The target is the Flp pilus assembly protein ATPase CpaF from an unclassified Microbacterium, possibly just one domain of it.

Target sequence: MMMSVDVPDPDVDAGQVIVSLTVFSADPIDQLASFGTERAAGESEHRYSLGTITFDQPDWNARIDQLESALDTLLDFLDPLPEAVLHAEGTVVRIFMTLPRGAETISARLVRRLANLNVTLWIDT

Starting nanobody, numbered sequentially along the chain: DVQLVESGGGLVQPGGSLRLSCAASGDVSGIDAMGWYRQAPGKQRELVATIDNVFLTNYADSVKGRFTISRDNAKNTVYLQMNSLRPEDTAVYYCNALRIGASNEVYHYWGQGTLVTVSS

Predicted starting complex, target first:
Amino acid sequence: MMMSVDVPDPDVDAGQVIVSLTVFSADPIDQLASFGTERAAGESEHRYSLGTITFDQPDWNARIDQLESALDTLLDFLDPLPEAVLHAEGTVVRIFMTLPRGAETISARLVRRLANLNVTLWIDT
Amino acid sequence: DVQLVESGGGLVQPGGSLRLSCAASGDVSGIDAMGWYRQAPGKQRELVATIDNVFLTNYADSVKGRFTISRDNAKNTVYLQMNSLRPEDTAVYYCNALRIGASNEVYHYWGQGTLVTVSS
Repeated sequence: MMMSVDVPDPDVDAGQVIVSLTVFSADPIDQLASFGTERAAGESEHRYSLGTITFDQPDWNARIDQLESALDTLLDFLDPLPEAVLHAEGTVVRIFMTLPRGAETISARLVRRLANLNVTLWIDT
Repeated sequence: DVQLVESGGGLVQPGGSLRLSCAASGDVSGIDAMGWYRQAPGKQRELVATIDNVFLTNYADSVKGRFTISRDNAKNTVYLQMNSLRPEDTAVYYCNALRIGASNEVYHYWGQGTLVTVSS
């Protein structure tokens, strides 16, 4: 019997997507001060959590649109940042996402946007 | 470790309203998002609503326009305002907190649940 703080079996969350935007940097980024989180033990990097979107969409066609909308929403937080900040040495701009099994589509427009913002993708299926 | 305590469930007539609360305590500084799931008898647990640290929200299609999630950071508490309740909203409602670790580990924390019954 699982404890009272039971975690759903991840396999029963089919169709769930988590998308999260995080910036890691060697030096503090003043423009992101309000997004800062505590450093993990043993880490020398600053971590800024710019947003996390979670949704369930089992319909593949609708999920494509919803994922692109979620990514655009998160990337909008980066638009005000100077290019020098996004490309600074020791800075990593990362989108983490979990995707259901199967094929997903990311449009050429969104691929170009990600590249222009210097975003690295980490995808877990 | 994170502890979540839900409250506000109860019996309500169709068309009525309830407000659920979830107070988070413990190591709350690293929570990336909080939300509500629900589970009706004989059904799988489903996502209802989420809100993150920058107040981005998302809702299941079945509750859009009727339910509103909100967050009070000073109290580490999230709320679910449920309006225009229907019998199919009857379920145990669970608060959830989501943490994404530095190595992209996904951690979920769950409350004990609060029962919402919509019946005449």

All structures and binding effects here come from computation, not experiment.

## Serine in CDR2

What does D52S do to the starting nanobody? It is predicted to be tolerated. Serine still rests against the target's T52 but loses aspartate's hydrogen bond to that backbone. The binder's N53 gains a bond to target S49, which may compensate. The parent stays.

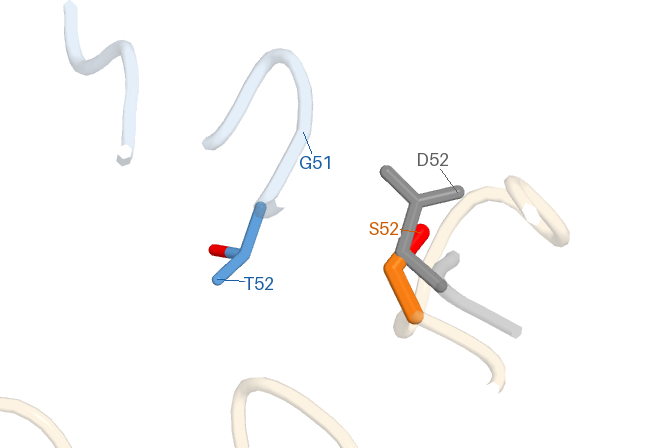
D52S beside target G51 and T52, with the old side chain gray, the new one orange and target residues blue. Throughout, dashed lines are the polar contacts of just the one model drawn; some don't hold up in repeat predictions, and the text doesn't count them.

## Proline in CDR3

How does N104P fare? The candidate ranks about level with the parent and is not kept. Asparagine lies against the target's F96 and W122, while proline touches only W122. New contacts from binder T50 and N53 may offset the loss.

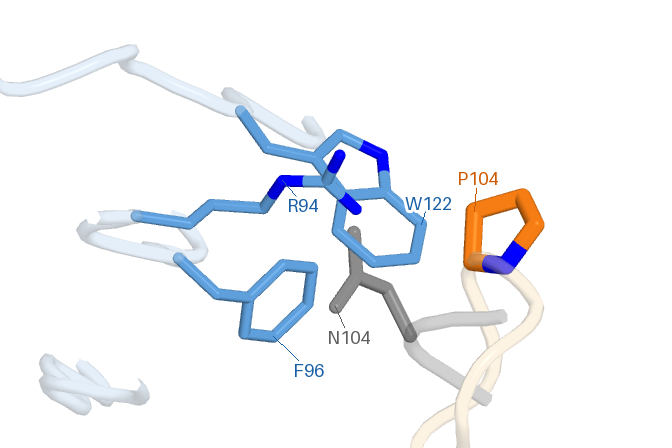
N104P with target R94, F96 and W122.

## Positions 29 and 98

What about S29N+L98F? This is a poorer predicted binder. In CDR1, position 29 loses a glancing contact with target E38. In CDR3, phenylalanine keeps leucine's contact with target I18 and adds T52. These contacts don't explain the decline, and neither mutation can be singled out.

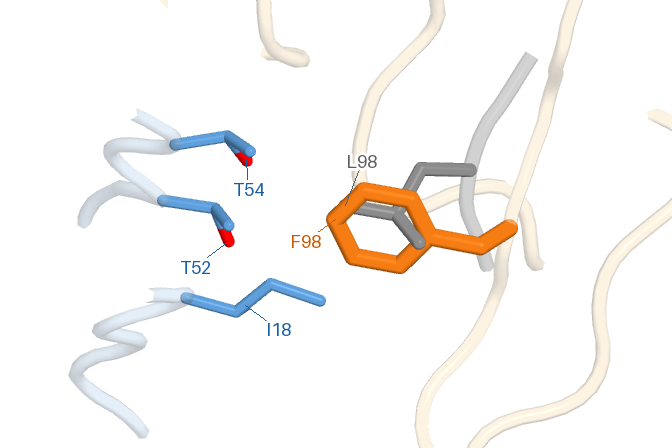
L98F with target I18, T52 and T54.

## Positions 33 and 101

Does A33E+G101S help? The pair is expected to enhance affinity and becomes the parent. Alanine in CDR1 only touches target T52, whereas glutamate also reaches T54, hydrogen bonding to its side chain and backbone. The new CDR3 serine just brushes target R47. Glutamate looks the likelier contributor, but neither mutation is tested alone.

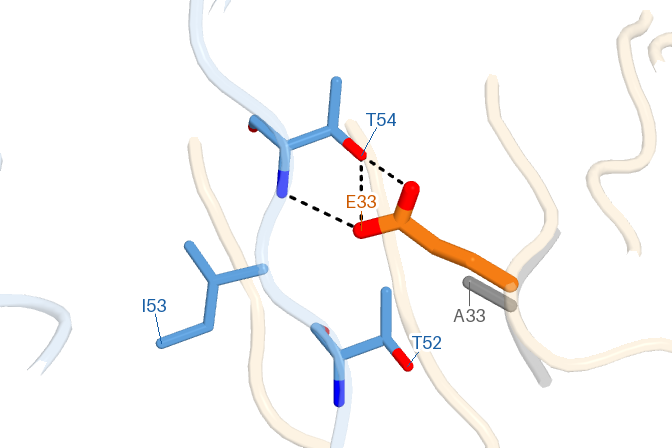
A33E with target T52, I53 and T54.

## Arginine at 104

Can the binder take N104R? The candidate is expected to be a much weaker binder. Arginine retains the contacts with target F96 and W122 but brings a positive charge close to the target's R94. Repulsion is the likely cause.

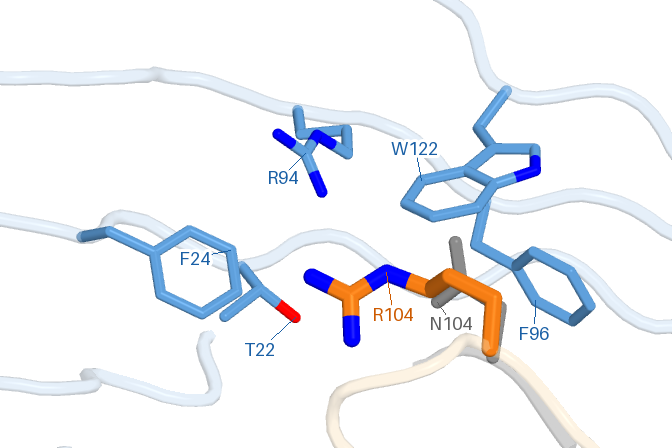
N104R with target T22, F24, R94, F96 and W122.

## Aspartate at 107

What happens with Y107D? Predicted binding is essentially unchanged, and the parent stays. The CDR3 tyrosine leans on target D6, while aspartate finds no lasting partner, so that contact seems to contribute little.

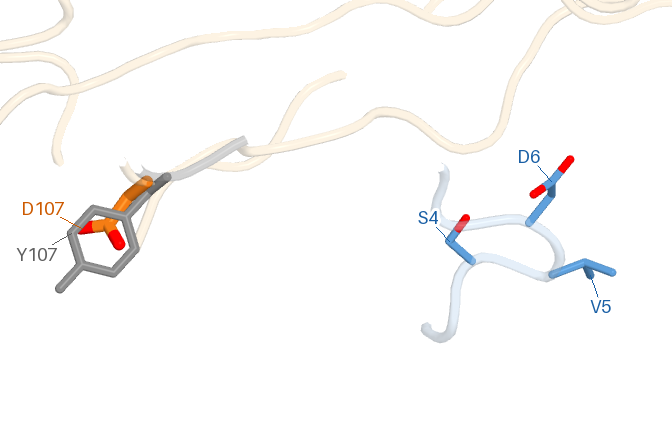
Y107D with target S4, V5 and D6.

## Back to position 52

How does D52S do alongside A33E+G101S? This time it ranks better and is carried forward. Serine again gives up the backbone hydrogen bond while still touching target T52. Elsewhere, binder D32 bonds to target S49 and binder W110 meets target P8.

The binder's E33 now also sits against T52, so removing aspartate may relieve repulsion between neighboring acids. That would explain why the same mutation was neutral earlier.

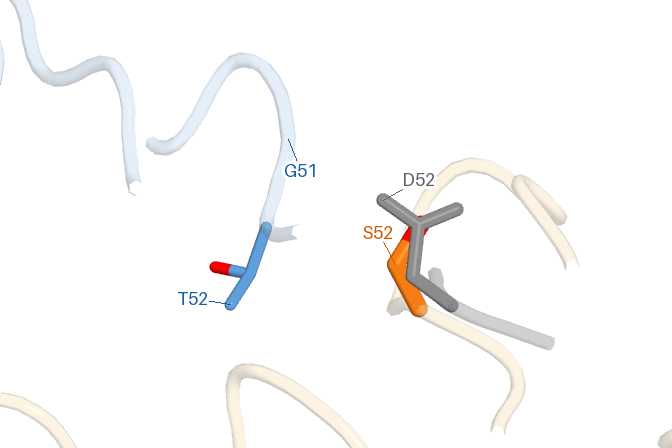
D52S with target G51 and T52.

## Leucine at 104

Does N104L suit the nearby aromatic rings? It is predicted to be damaging. Leucine keeps the contacts with target F96 and W122 but cannot make the hydrogen bond that asparagine forms with target R94 in this parent. The binder's A102 loses its backbone bond to R94 too. Losing asparagine's bond plausibly matters here, whereas proline was tolerated in a parent that lacked it.

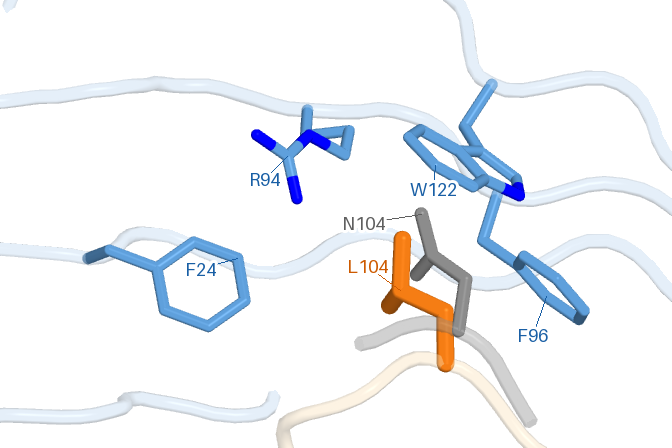
N104L with target F24, R94, F96 and W122.

## Tyrosine at 56

Is there room for L56Y? The candidate ranks far worse. This CDR2 leucine nestles against the target's I53, T73 and F77, where a strand meets a helix. Tyrosine holds only T73, and binder R45, S52 and W110 lose contacts as well. The larger ring probably fits this mostly hydrophobic patch poorly.

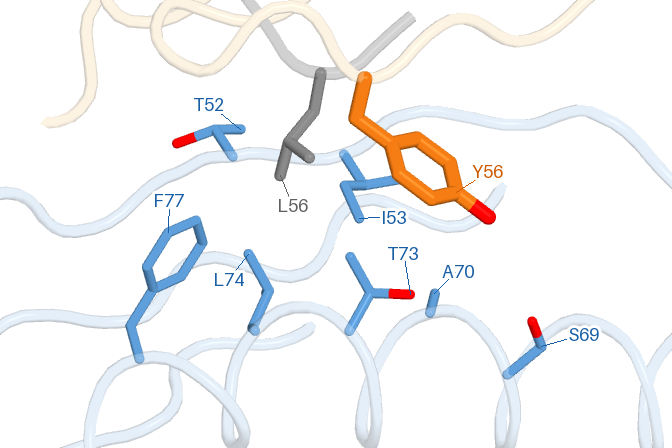
L56Y with target T52, I53, S69, A70, T73, L74 and F77.

## Methionine at 106

What does V106M bring? It makes no appreciable difference to the ranking and is not adopted. The CDR3 valine touches target F96, and methionine extends to I18 and T98 as well. However, binder A102 and W110 lose contacts, perhaps cancelling any gain.

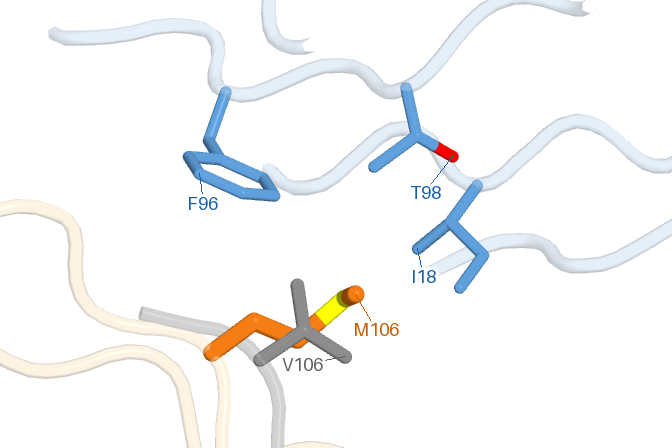
V106M with target I18, F96 and T98.

## Positions 98 and 100

How does CDR3 respond to L98G+I100M? The result is a far poorer predicted binder, with no reliable bound structure. In the parent, L98 covers target I18, while I100 lies on target F96 and bonds through its backbone to target R47. Glycine removes a hydrophobic side chain and may loosen the loop, but its effect cannot be separated from methionine's.

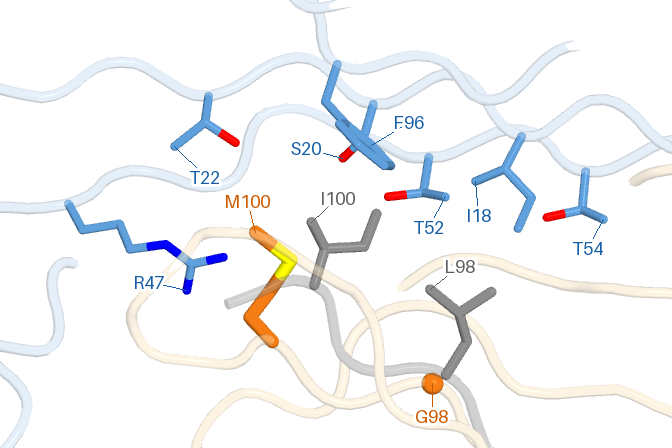
L98G+I100M laid onto the parent's pose, with target I18, S20, T22, R47, T52, T54 and F96.

## Positions 53 and 104

What comes of N53R+N104L? The combination is expected to reduce affinity. In CDR2, arginine trades faint contacts with target S49 and G51 for a salt bridge to E38. Leucine again forfeits the bond to target R94, and binder V54 slips off target L50. N104L ranked worse alone, so the salt bridge appears insufficient to rescue it.

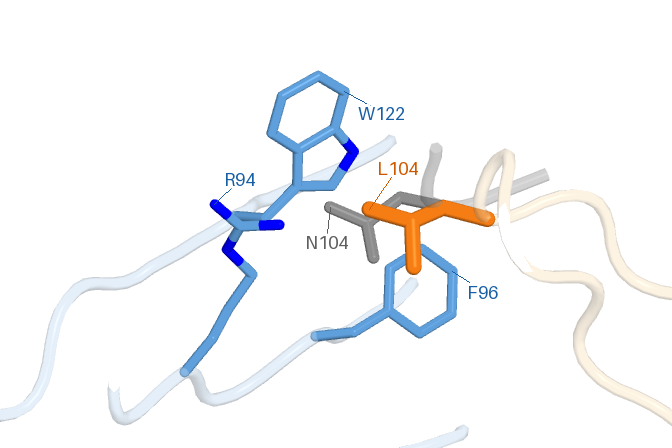
N104L with target R94, F96 and W122.

## Lysine at 56

Would L56K work? It is predicted to be severely damaging. Of leucine's three target partners, lysine keeps only I53, and the same contacts elsewhere disappear as with tyrosine. A charged tip is probably ill suited to a patch that seems to prefer a compact hydrocarbon.

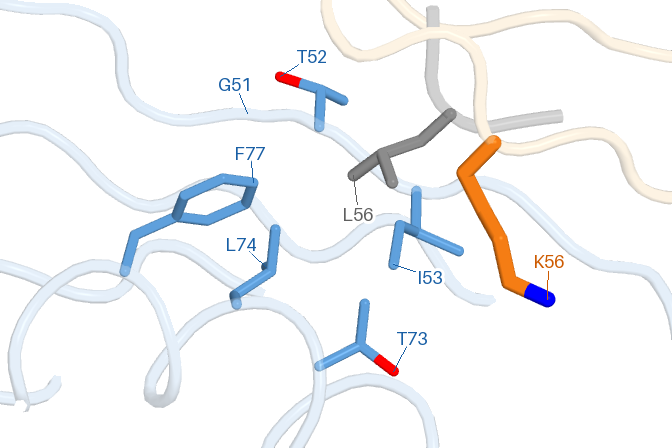
L56K with target G51, T52, I53, T73, L74 and F77.

## Positions 56 and 104

And L56S+N104D? This candidate ranks much worse, and its placement on the target is too uncertain to read contacts from. Serine is likely too small and polar to replace leucine against target I53, T73 and F77. Aspartate could in principle pair with target R94, but its own effect is unknown.

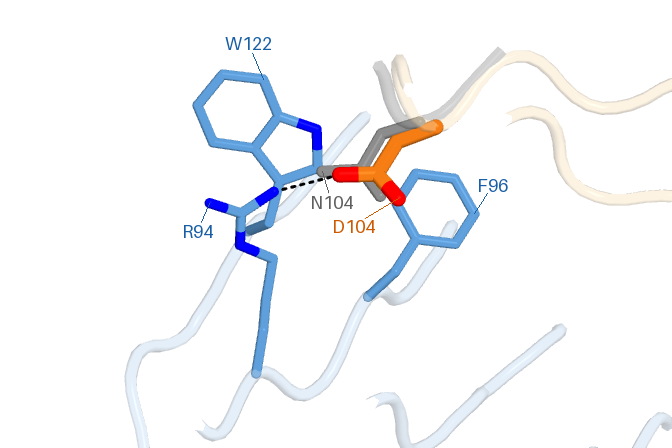
N104D with target R94, F96 and W122.

## Lysine at 106

What does V106K change? It gives a better predicted binder and is kept. Lysine preserves valine's contact with target F96, while adding a hydrogen bond to T98 and a salt bridge to D124. Binder S101 gains a backbone bond to target R94 as A102 loses one. Since methionine's extra reach brought no benefit, the charged tip is the likely advantage.

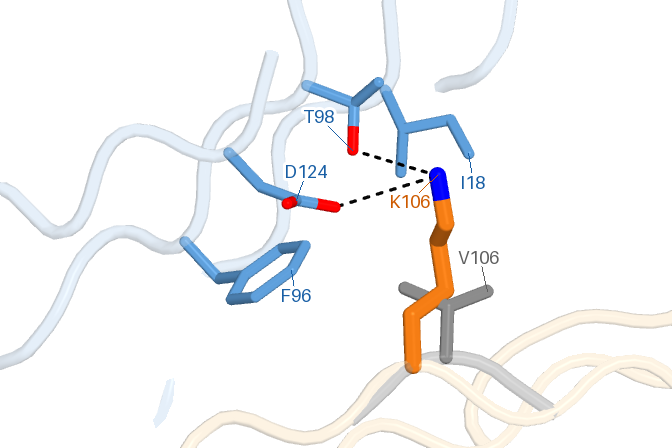
V106K with target I18, F96, T98 and D124.

## What the target favors

The best design carries A33E+D52S+G101S+V106K. It ranks far better than the start, and its predicted interface is confident.

Final sequence: DVQLVESGGGLVQPGGSLRLSCAASGDVSGIDEMGWYRQAPGKQRELVATISNVFLTNYADSVKGRFTISRDNAKNTVYLQMNSLRPEDTAVYYCNALRISASNEKYHYWGQGTLVTVSS

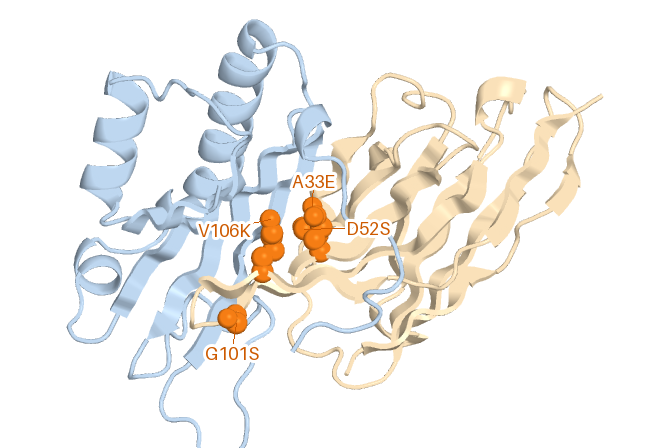
The whole final complex, with the target pale blue, the binder pale orange and side chains that differ from the start as orange spheres.

The predictions favor hydrophobic side chains on the target's nonpolar patches. In CDR2, V54 meets target F35, L50 and F77, and L56 meets I53 and T73. In CDR3, L98 and I100 cover target I18 and F96.

Around these, they favor well-placed polar groups. Binder D32 pairs with target R47, E33 and N58 hydrogen bond to target T54, and a small, neutral serine suits position 52 once E33 is present. Asparagine at 104 bonds to target R94, while lysine at 106 reaches across F96 to D124.

The predictions argue against tyrosine or lysine at binder position 56, arginine or leucine at 104, and replacing L98 and I100 together with glycine and methionine. Extra contacts alone are no guarantee of improvement, and a mutation that is neutral in one parent can be advantageous in another.